The target was a cell wall hydrolase from Rhodospirillales.

Target sequence: MRCLALNVYFEARGEPLKGRYAVAAVTLNRVASPDFPNTICQVVLQGVEYGRDRCQFSWVCDGRSDHPSDVKAWRSARNVALNTLFRKPPDPTKGALCFHATRVRPAWSRVMVRVVRIGRHIYYRQPTTVAQDNHAPPS

Starting minibinder: MKNRKLESAIMPLRDENGNPQLVIYLIIYILEGGKWFRRVETIAQVPLKKKEDWDKAEKERKRLLKKYKKLLQ

Co-folded model of the target and the binder:
Amino acid sequence: MRCLALNVYFEARGEPLKGRYAVAAVTLNRVASPDFPNTICQVVLQGVEYGRDRCQFSWVCDGRSDHPSDVKAWRSARNVALNTLFRKPPDPTKGALCFHATRVRPAWSRVMVRVVRIGRHIYYRQPTTVAQDNHAPPS
Amino acid sequence: MKNRKLESAIMPLRDENGNPQLVIYLIIYILEGGKWFRRVETIAQVPLKKKEDWDKAEKERKRLLKKYKKLLQ
Repeated sequence: MRCLALNVYFEARGEPLKGRYAVAAVTLNRVASPDFPNTICQVVLQGVEYGRDRCQFSWVCDGRSDHPSDVKAWRSARNVALNTLFRKPPDPTKGALCFHATRVRPAWSRVMVRVVRIGRHIYYRQPTTVAQDNHAPPS
Repeated sequence: MKNRKLESAIMPLRDENGNPQLVIYLIIYILEGGKWFRRVETIAQVPLKKKEDWDKAEKERKRLLKKYKKLLQ
């Protein structure tokens, strides 16, 4: 639970409530995906072993304190994490596995299916194997 | 005015055995009938065991992108 709450806090504390639930949902969607680690803490810490530029969530590797010192934001993040784990609210991202800030345009986002923008984040899911090539090349 | 444009990307994923890998994609934009459409193809999979494997994958991505730009123009 603490890893999930920390990820929500650092990735989404300035986001609307729906955006905080979106980050929690992405974290758990990754846990459920065979393409990602299968525990919450492994998902949150993914990439640390490959260097500071390779962390999936930059707050983990940015060299700053991982202490959630904003009491109100931390309480919100903990509540979002608990509700996500035990109340299973509707996933506002509808199965998203990745997101990026609206101010960047990473190349990987163009291999993914855009689902929704929530706050200052854009959320993406992987194509299904059946639906990935609905636009065959011109014959 | 070219009728094709190419990009590439790497994604860190897991293979079917749960082992980390770097998947290299080619993103192909094709102009037909005055409209652009986008196609994505997997063009390599690089095992990810240590941090140097990212550098290997970036080198391979650049090599493959250059190859396909030459081939598809």

All structures and binding outcomes here were computed, not measured.

## Trial 1

Y25E, R38E and K50R, compared with the starting design, were predicted to reduce affinity sharply. Binder Y25 and R38 had rested against target V111 and R110, while binder K50 only grazed target Y50. The variant could not be placed reliably. Burying a charge beside valine may have been costly, but no mutation was tested alone.

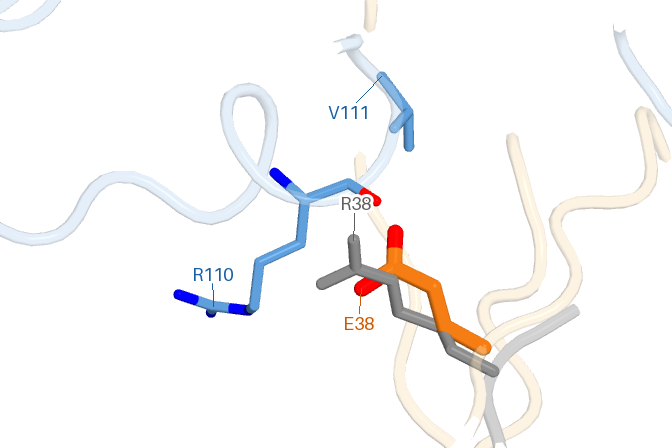
R38E near target R110 and V111, overlaid on the earlier design's pose, with the old side chain gray, the new one orange and target residues blue. Throughout, dashed lines are the polar contacts of just the one model drawn; the discussion ignores those that don't recur across predictions.

## Trial 2

With E7V, A9F, V40I and K49T, the modelled hold on the target loosened greatly. No dependable complex emerged. Valine could not keep binder E7's salt bridge to target R110, and larger side chains at 9 and 40 may have crowded target A107 and V111. Binder K49 had made little contact.

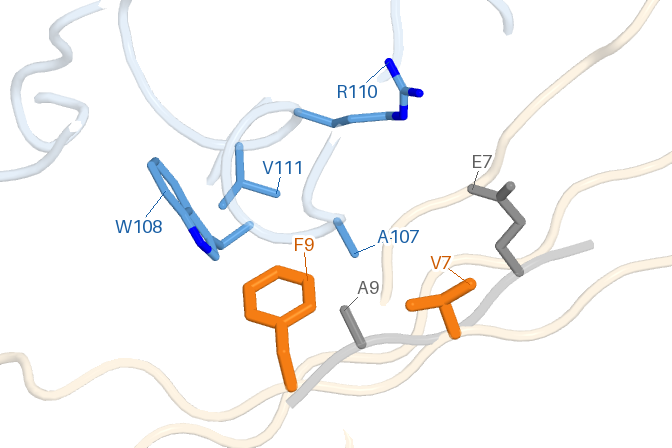
A9F and E7V with target A107, W108, R110 and V111.

## Trial 3

With L13Q, predicted affinity fell. Binder L13, in the first strand, had lain against target D35, and the variant's placement was uncertain. The site presumably suited a nonpolar side chain despite the neighbouring acid.

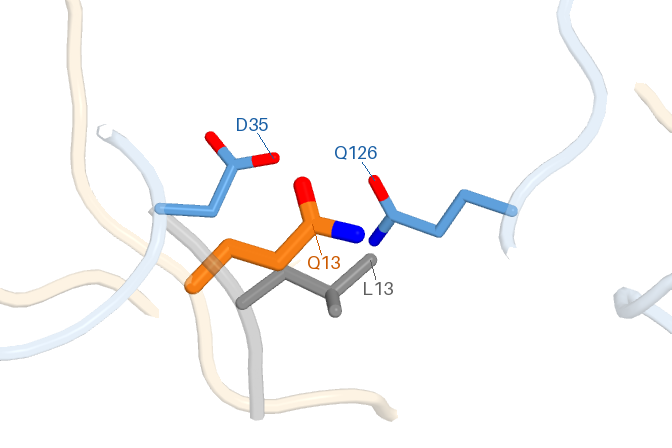
L13Q with target D35 and Q126.

## Trial 4

With Q45K applied, computed binding was roughly maintained. Neither residue at this third-strand position touched the target consistently, which probably explained the tolerance. The starting design remained the best so far.

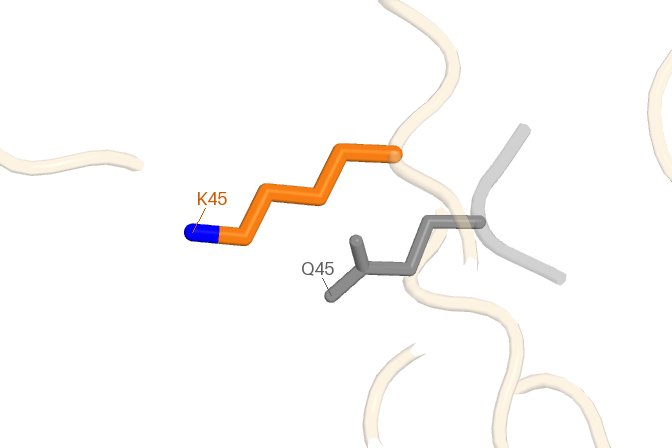
Q45K, with no target residue close enough to be shown.

## Trial 5

In the computations, R38Q was predicted to weaken binding severely. Binder R38, in the third strand, had lain against target R110, and without it the model found no reliable arrangement. Arginines can stack their flat guanidinium groups despite their like charge, which may explain why the shorter glutamine was a poor substitute.

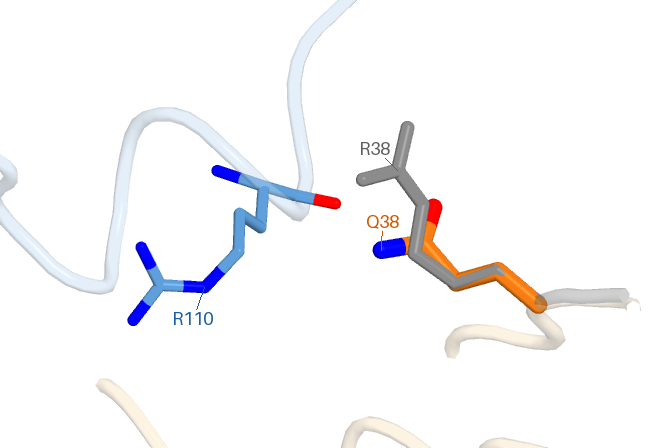
R38Q beside target R110, overlaid on the earlier design's pose.

## Trial 6

With S8I, R14N, I27E and I30A in place, predicted binding fell steeply. The complex was left unresolved. Binder R14 had formed a backbone hydrogen bond with target D35, whereas S8 and I30 had little or no contact. I27E put a charge where isoleucine had met target R110 and V111, a plausible but unisolated cause.

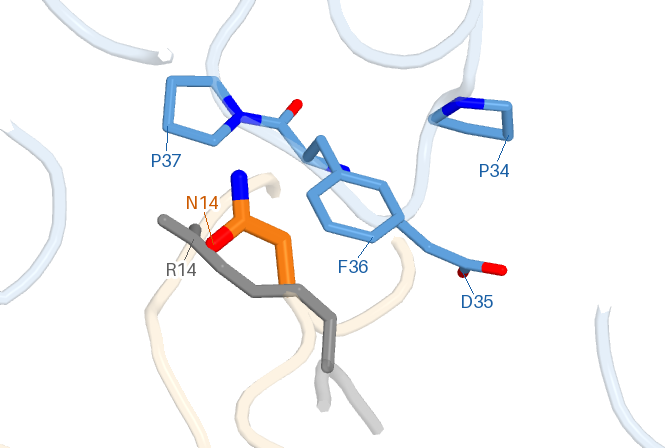
R14N with target P34, D35, F36 and P37.

## Trial 7

K51R, compared with the starting design, was predicted to enhance affinity. Lysine in the binder's helix had leaned on target Y50. Arginine kept that contact and added a hydrogen bond to the Y50 backbone, probably helped by its reach and extra donors. This variant became the best design so far.

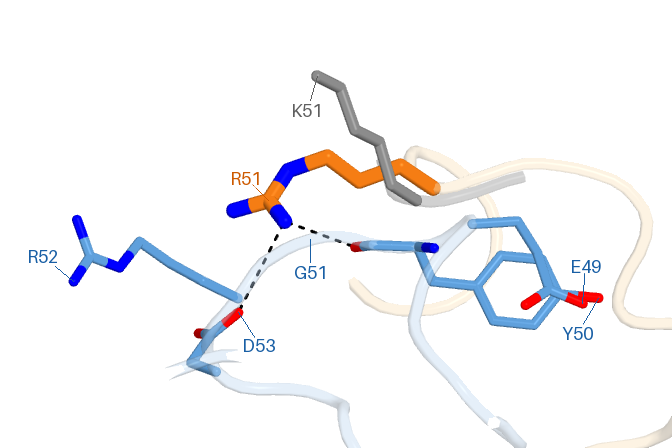
K51R beside target E49, Y50 and G51.

## Trial 8

With K5R, Y29F and F37Y added, the modelled hold tightened. Binder residue 5 stayed against target P137. Residue 29 also kept P137 but traded target H135, A136 and P138 for R110, while residue 37 shifted from target D133 to Q132. Hydrogen bonds from binder W36 to target H135 and binder R38 to target Q132 disappeared, so the contacts did not readily explain the gain. All three mutations were carried forward.

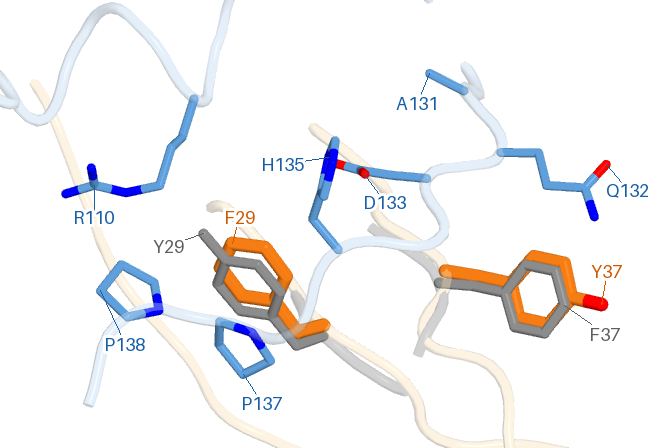
Y29F and F37Y with target R110, Q132, D133 and P137.

## Trial 9

With P12H, predicted affinity rose. Proline in the binder's first strand had only brushed target Q46 and Q56. Histidine settled against target Q46 and Y50, and its backbone hydrogen-bonded to Q46. Replacing proline frees a backbone NH, which may have helped alongside the fit of the compact ring. P12H was kept.

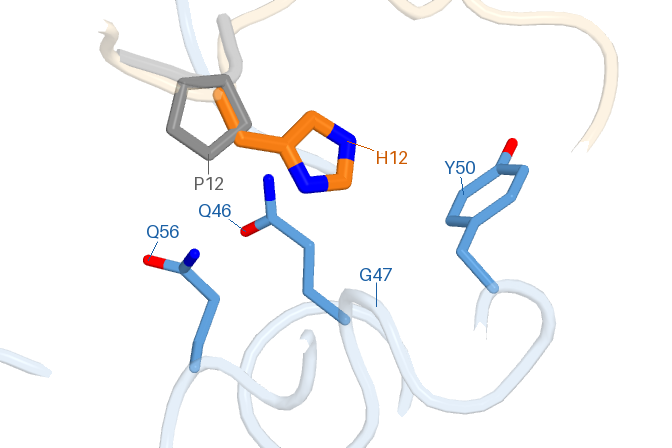
P12H with target Q46, G47, Y50 and Q56.

## Trial 10

With R5K, R14N, P20F and E32K applied, computed binding was enhanced. Binder P20 had scarcely reached target Y50, whereas F20 spread across target P37, Q46 and Y50, a surface suited to an aromatic ring. Binder N14 kept the backbone bond to target D35 and exchanged contact with P37 for a hydrogen bond to the F36 backbone. Binder K5 still touched target P137, and K32 made no lasting contact. Elsewhere, binder F29 gained target P138 and binder L13 lost target D35. The credit could not be divided, and all four mutations entered the best design so far.

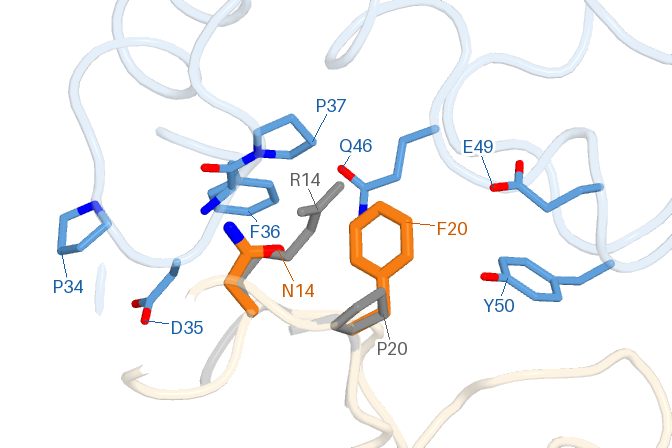
R14N and P20F with target D35, F36, P37, Q46 and Y50.

## Trial 11

In the computations, E7R, L13I, F20Q and Y37M were predicted to weaken binding greatly. Binder R7 replaced the salt bridge to target R110 with a likely repulsion. Binder Q20 hydrogen-bonded to target Y50 but lost P37 and Q46. Binder residue 13 moved from target F36 to D35, and M37 only skimmed target Q132 and D133. Binder K5 and M11 also lost target P137 and W108, respectively. The variant was dropped.

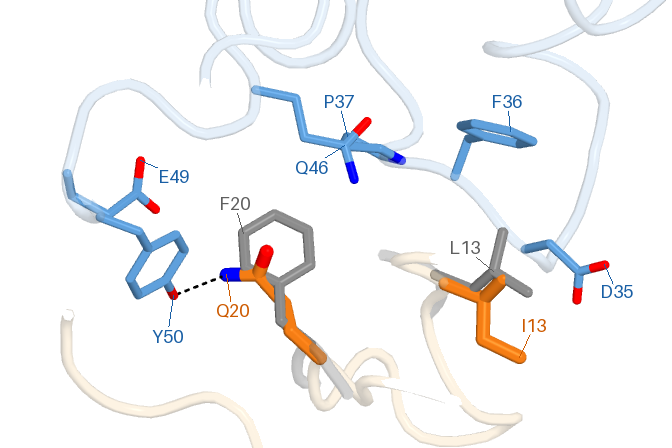
F20Q and L13I with target D35, F36, P37, Q46 and Y50.

## Trial 12

With K5R, F20I, W36F and R38K in place, predicted binding fell sharply. No trustworthy placement was found. In the best design so far, binder R38 hydrogen-bonded to the backbone of target R110 and M112 and formed a salt bridge with D133, a network lysine probably could not reproduce. Shrinking binder W36, which covered target A136 and P137, or removing the F20 ring may also have contributed.

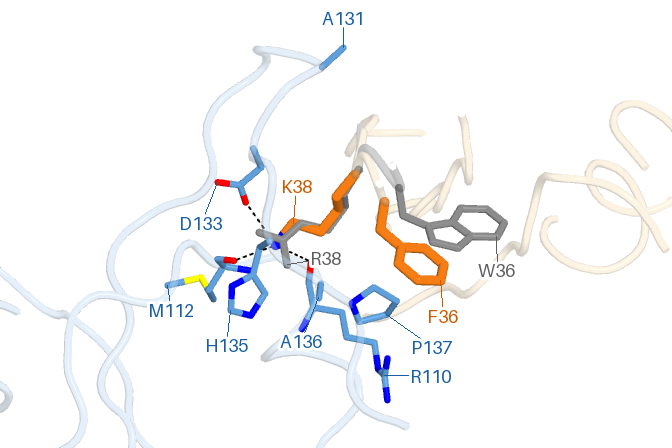
R38K and W36F with target R110, M112, D133, A136 and P137.

## Trial 13

E7Q, F20M and K35S, compared with the best design so far, were predicted to reduce affinity substantially. Binder Q7 hydrogen-bonded to the backbone of target P138 but lost the R110 salt bridge. Binder M20 retained only target P37, residue 35 stayed peripheral, and binder F29 lost target P138. The result again suggested a need for an acid at 7, a ring at 20, or both.

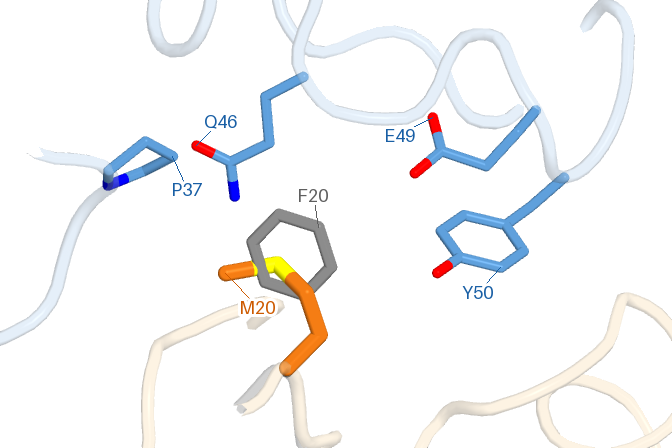
F20M with target P37, Q46, E49 and Y50.

## Trial 14

With K5E, N14V and F29L, the modelled hold loosened. Binder E5 still touched target P137. Binder V14 kept the backbone bond to target D35 and gained P37, but lost the hydrogen bond to F36. The smaller binder L29 gave up target R110 and P138. Around target D133, a new backbone bond from binder W36 apparently did not offset these losses and that of binder R38's salt bridge. The mutations were discarded.

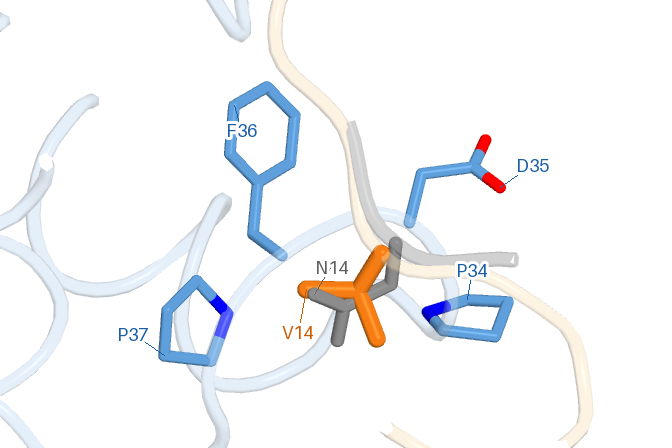
N14V with target P34, D35, F36 and P37.

## Trial 15

With H12Y, L48D and R51H, predicted affinity fell steeply. All three original binder residues had touched target Y50, and the variant had no well-defined position on the target. A bulkier ring at 12, a charge at loop position 48 or shorter reach at 51 could each have disturbed this patch.

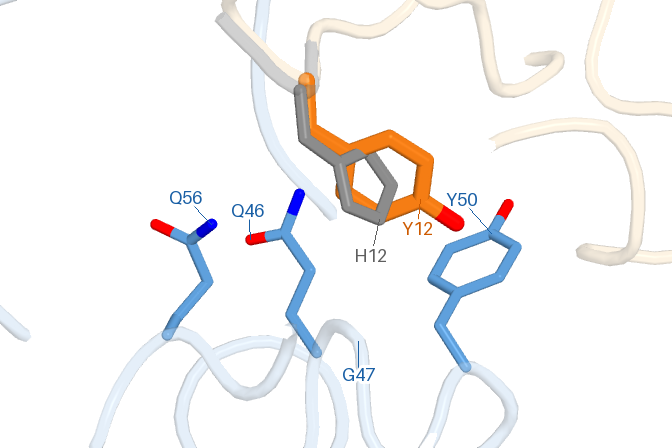
H12Y with target Q46, G47, Y50 and Q56.

## Trial 16

With I10L, N14R, Y25F and F29Y applied, computed binding was reduced. Binder residue 10 stayed off the interface, F25 kept target V111, and R14 kept both hydrogen bonds to target D35 and F36. Binder Y29 left target R110 for H135 and A136. Binder F20 lost target Y50, and binder R38 lost its salt bridge to target D133. New hydrogen bonds formed elsewhere, so the contacts explained the decline only partly.

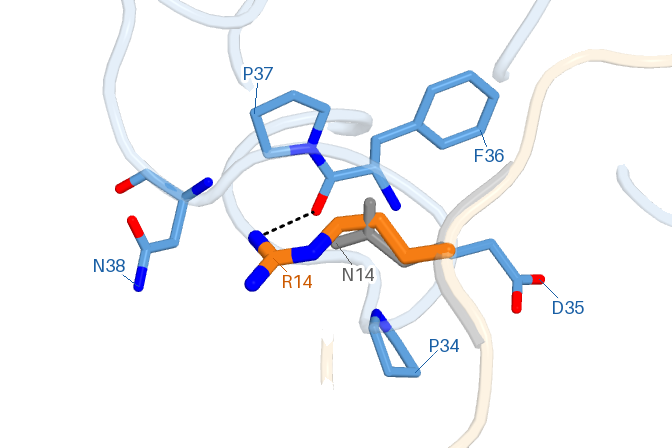
N14R with target D35, F36, P37 and N38.

## Final design

The best design overall came from trial 10 and carried P12H, R14N, P20F, Y29F, E32K, F37Y and K51R. Its interface was modelled with confidence, and it was predicted to bind far better than the starting design.

Final sequence: MKNRKLESAIMHLNDENGNFQLVIYLIIFILKGGKWYRRVETIAQVPLKKREDWDKAEKERKRLLKKYKKLLQ

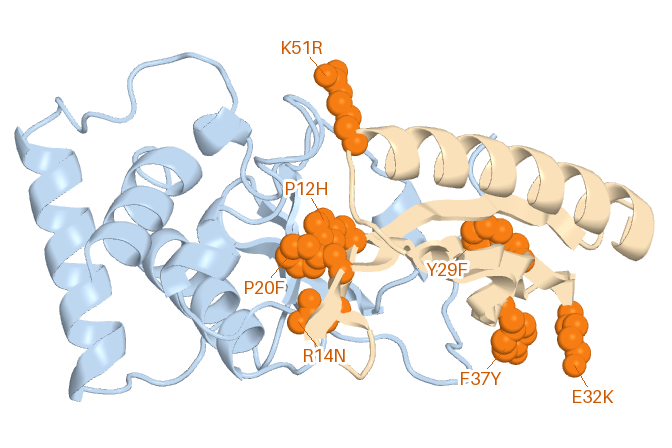
The final complex, with the target pale blue, the binder pale orange and side chains that differ from the start as orange spheres.

## What the predictions favored

Around target R110, the predictions favored arginine at binder position 38, which also reached target D133, and an acid at 7. The better designs kept alanine at 9 and largely nonpolar side chains at 11, 25, 27 and 40 against target A107 to M112. Aromatic residues at binder 29 and 36 covered the region around target P137.

Around target Y50, the predictions favored histidine at binder 12, phenylalanine at 20 and arginine at 51, supported by L48 and W54. Beside target D35 and F36, they favored leucine at binder 13 and a backbone hydrogen bond from 14, with asparagine there in the best design.

Single mutations supported the choices at 12, 13, 38 and 51, while the rest depended on combined changes or contacts alone. The predictions argued most clearly against replacing binder R38 or putting glutamine at 13. More tentatively, they argued against removing the acid at 7, losing the rings at 20 and 29, or placing acids at 25, 27 and 48.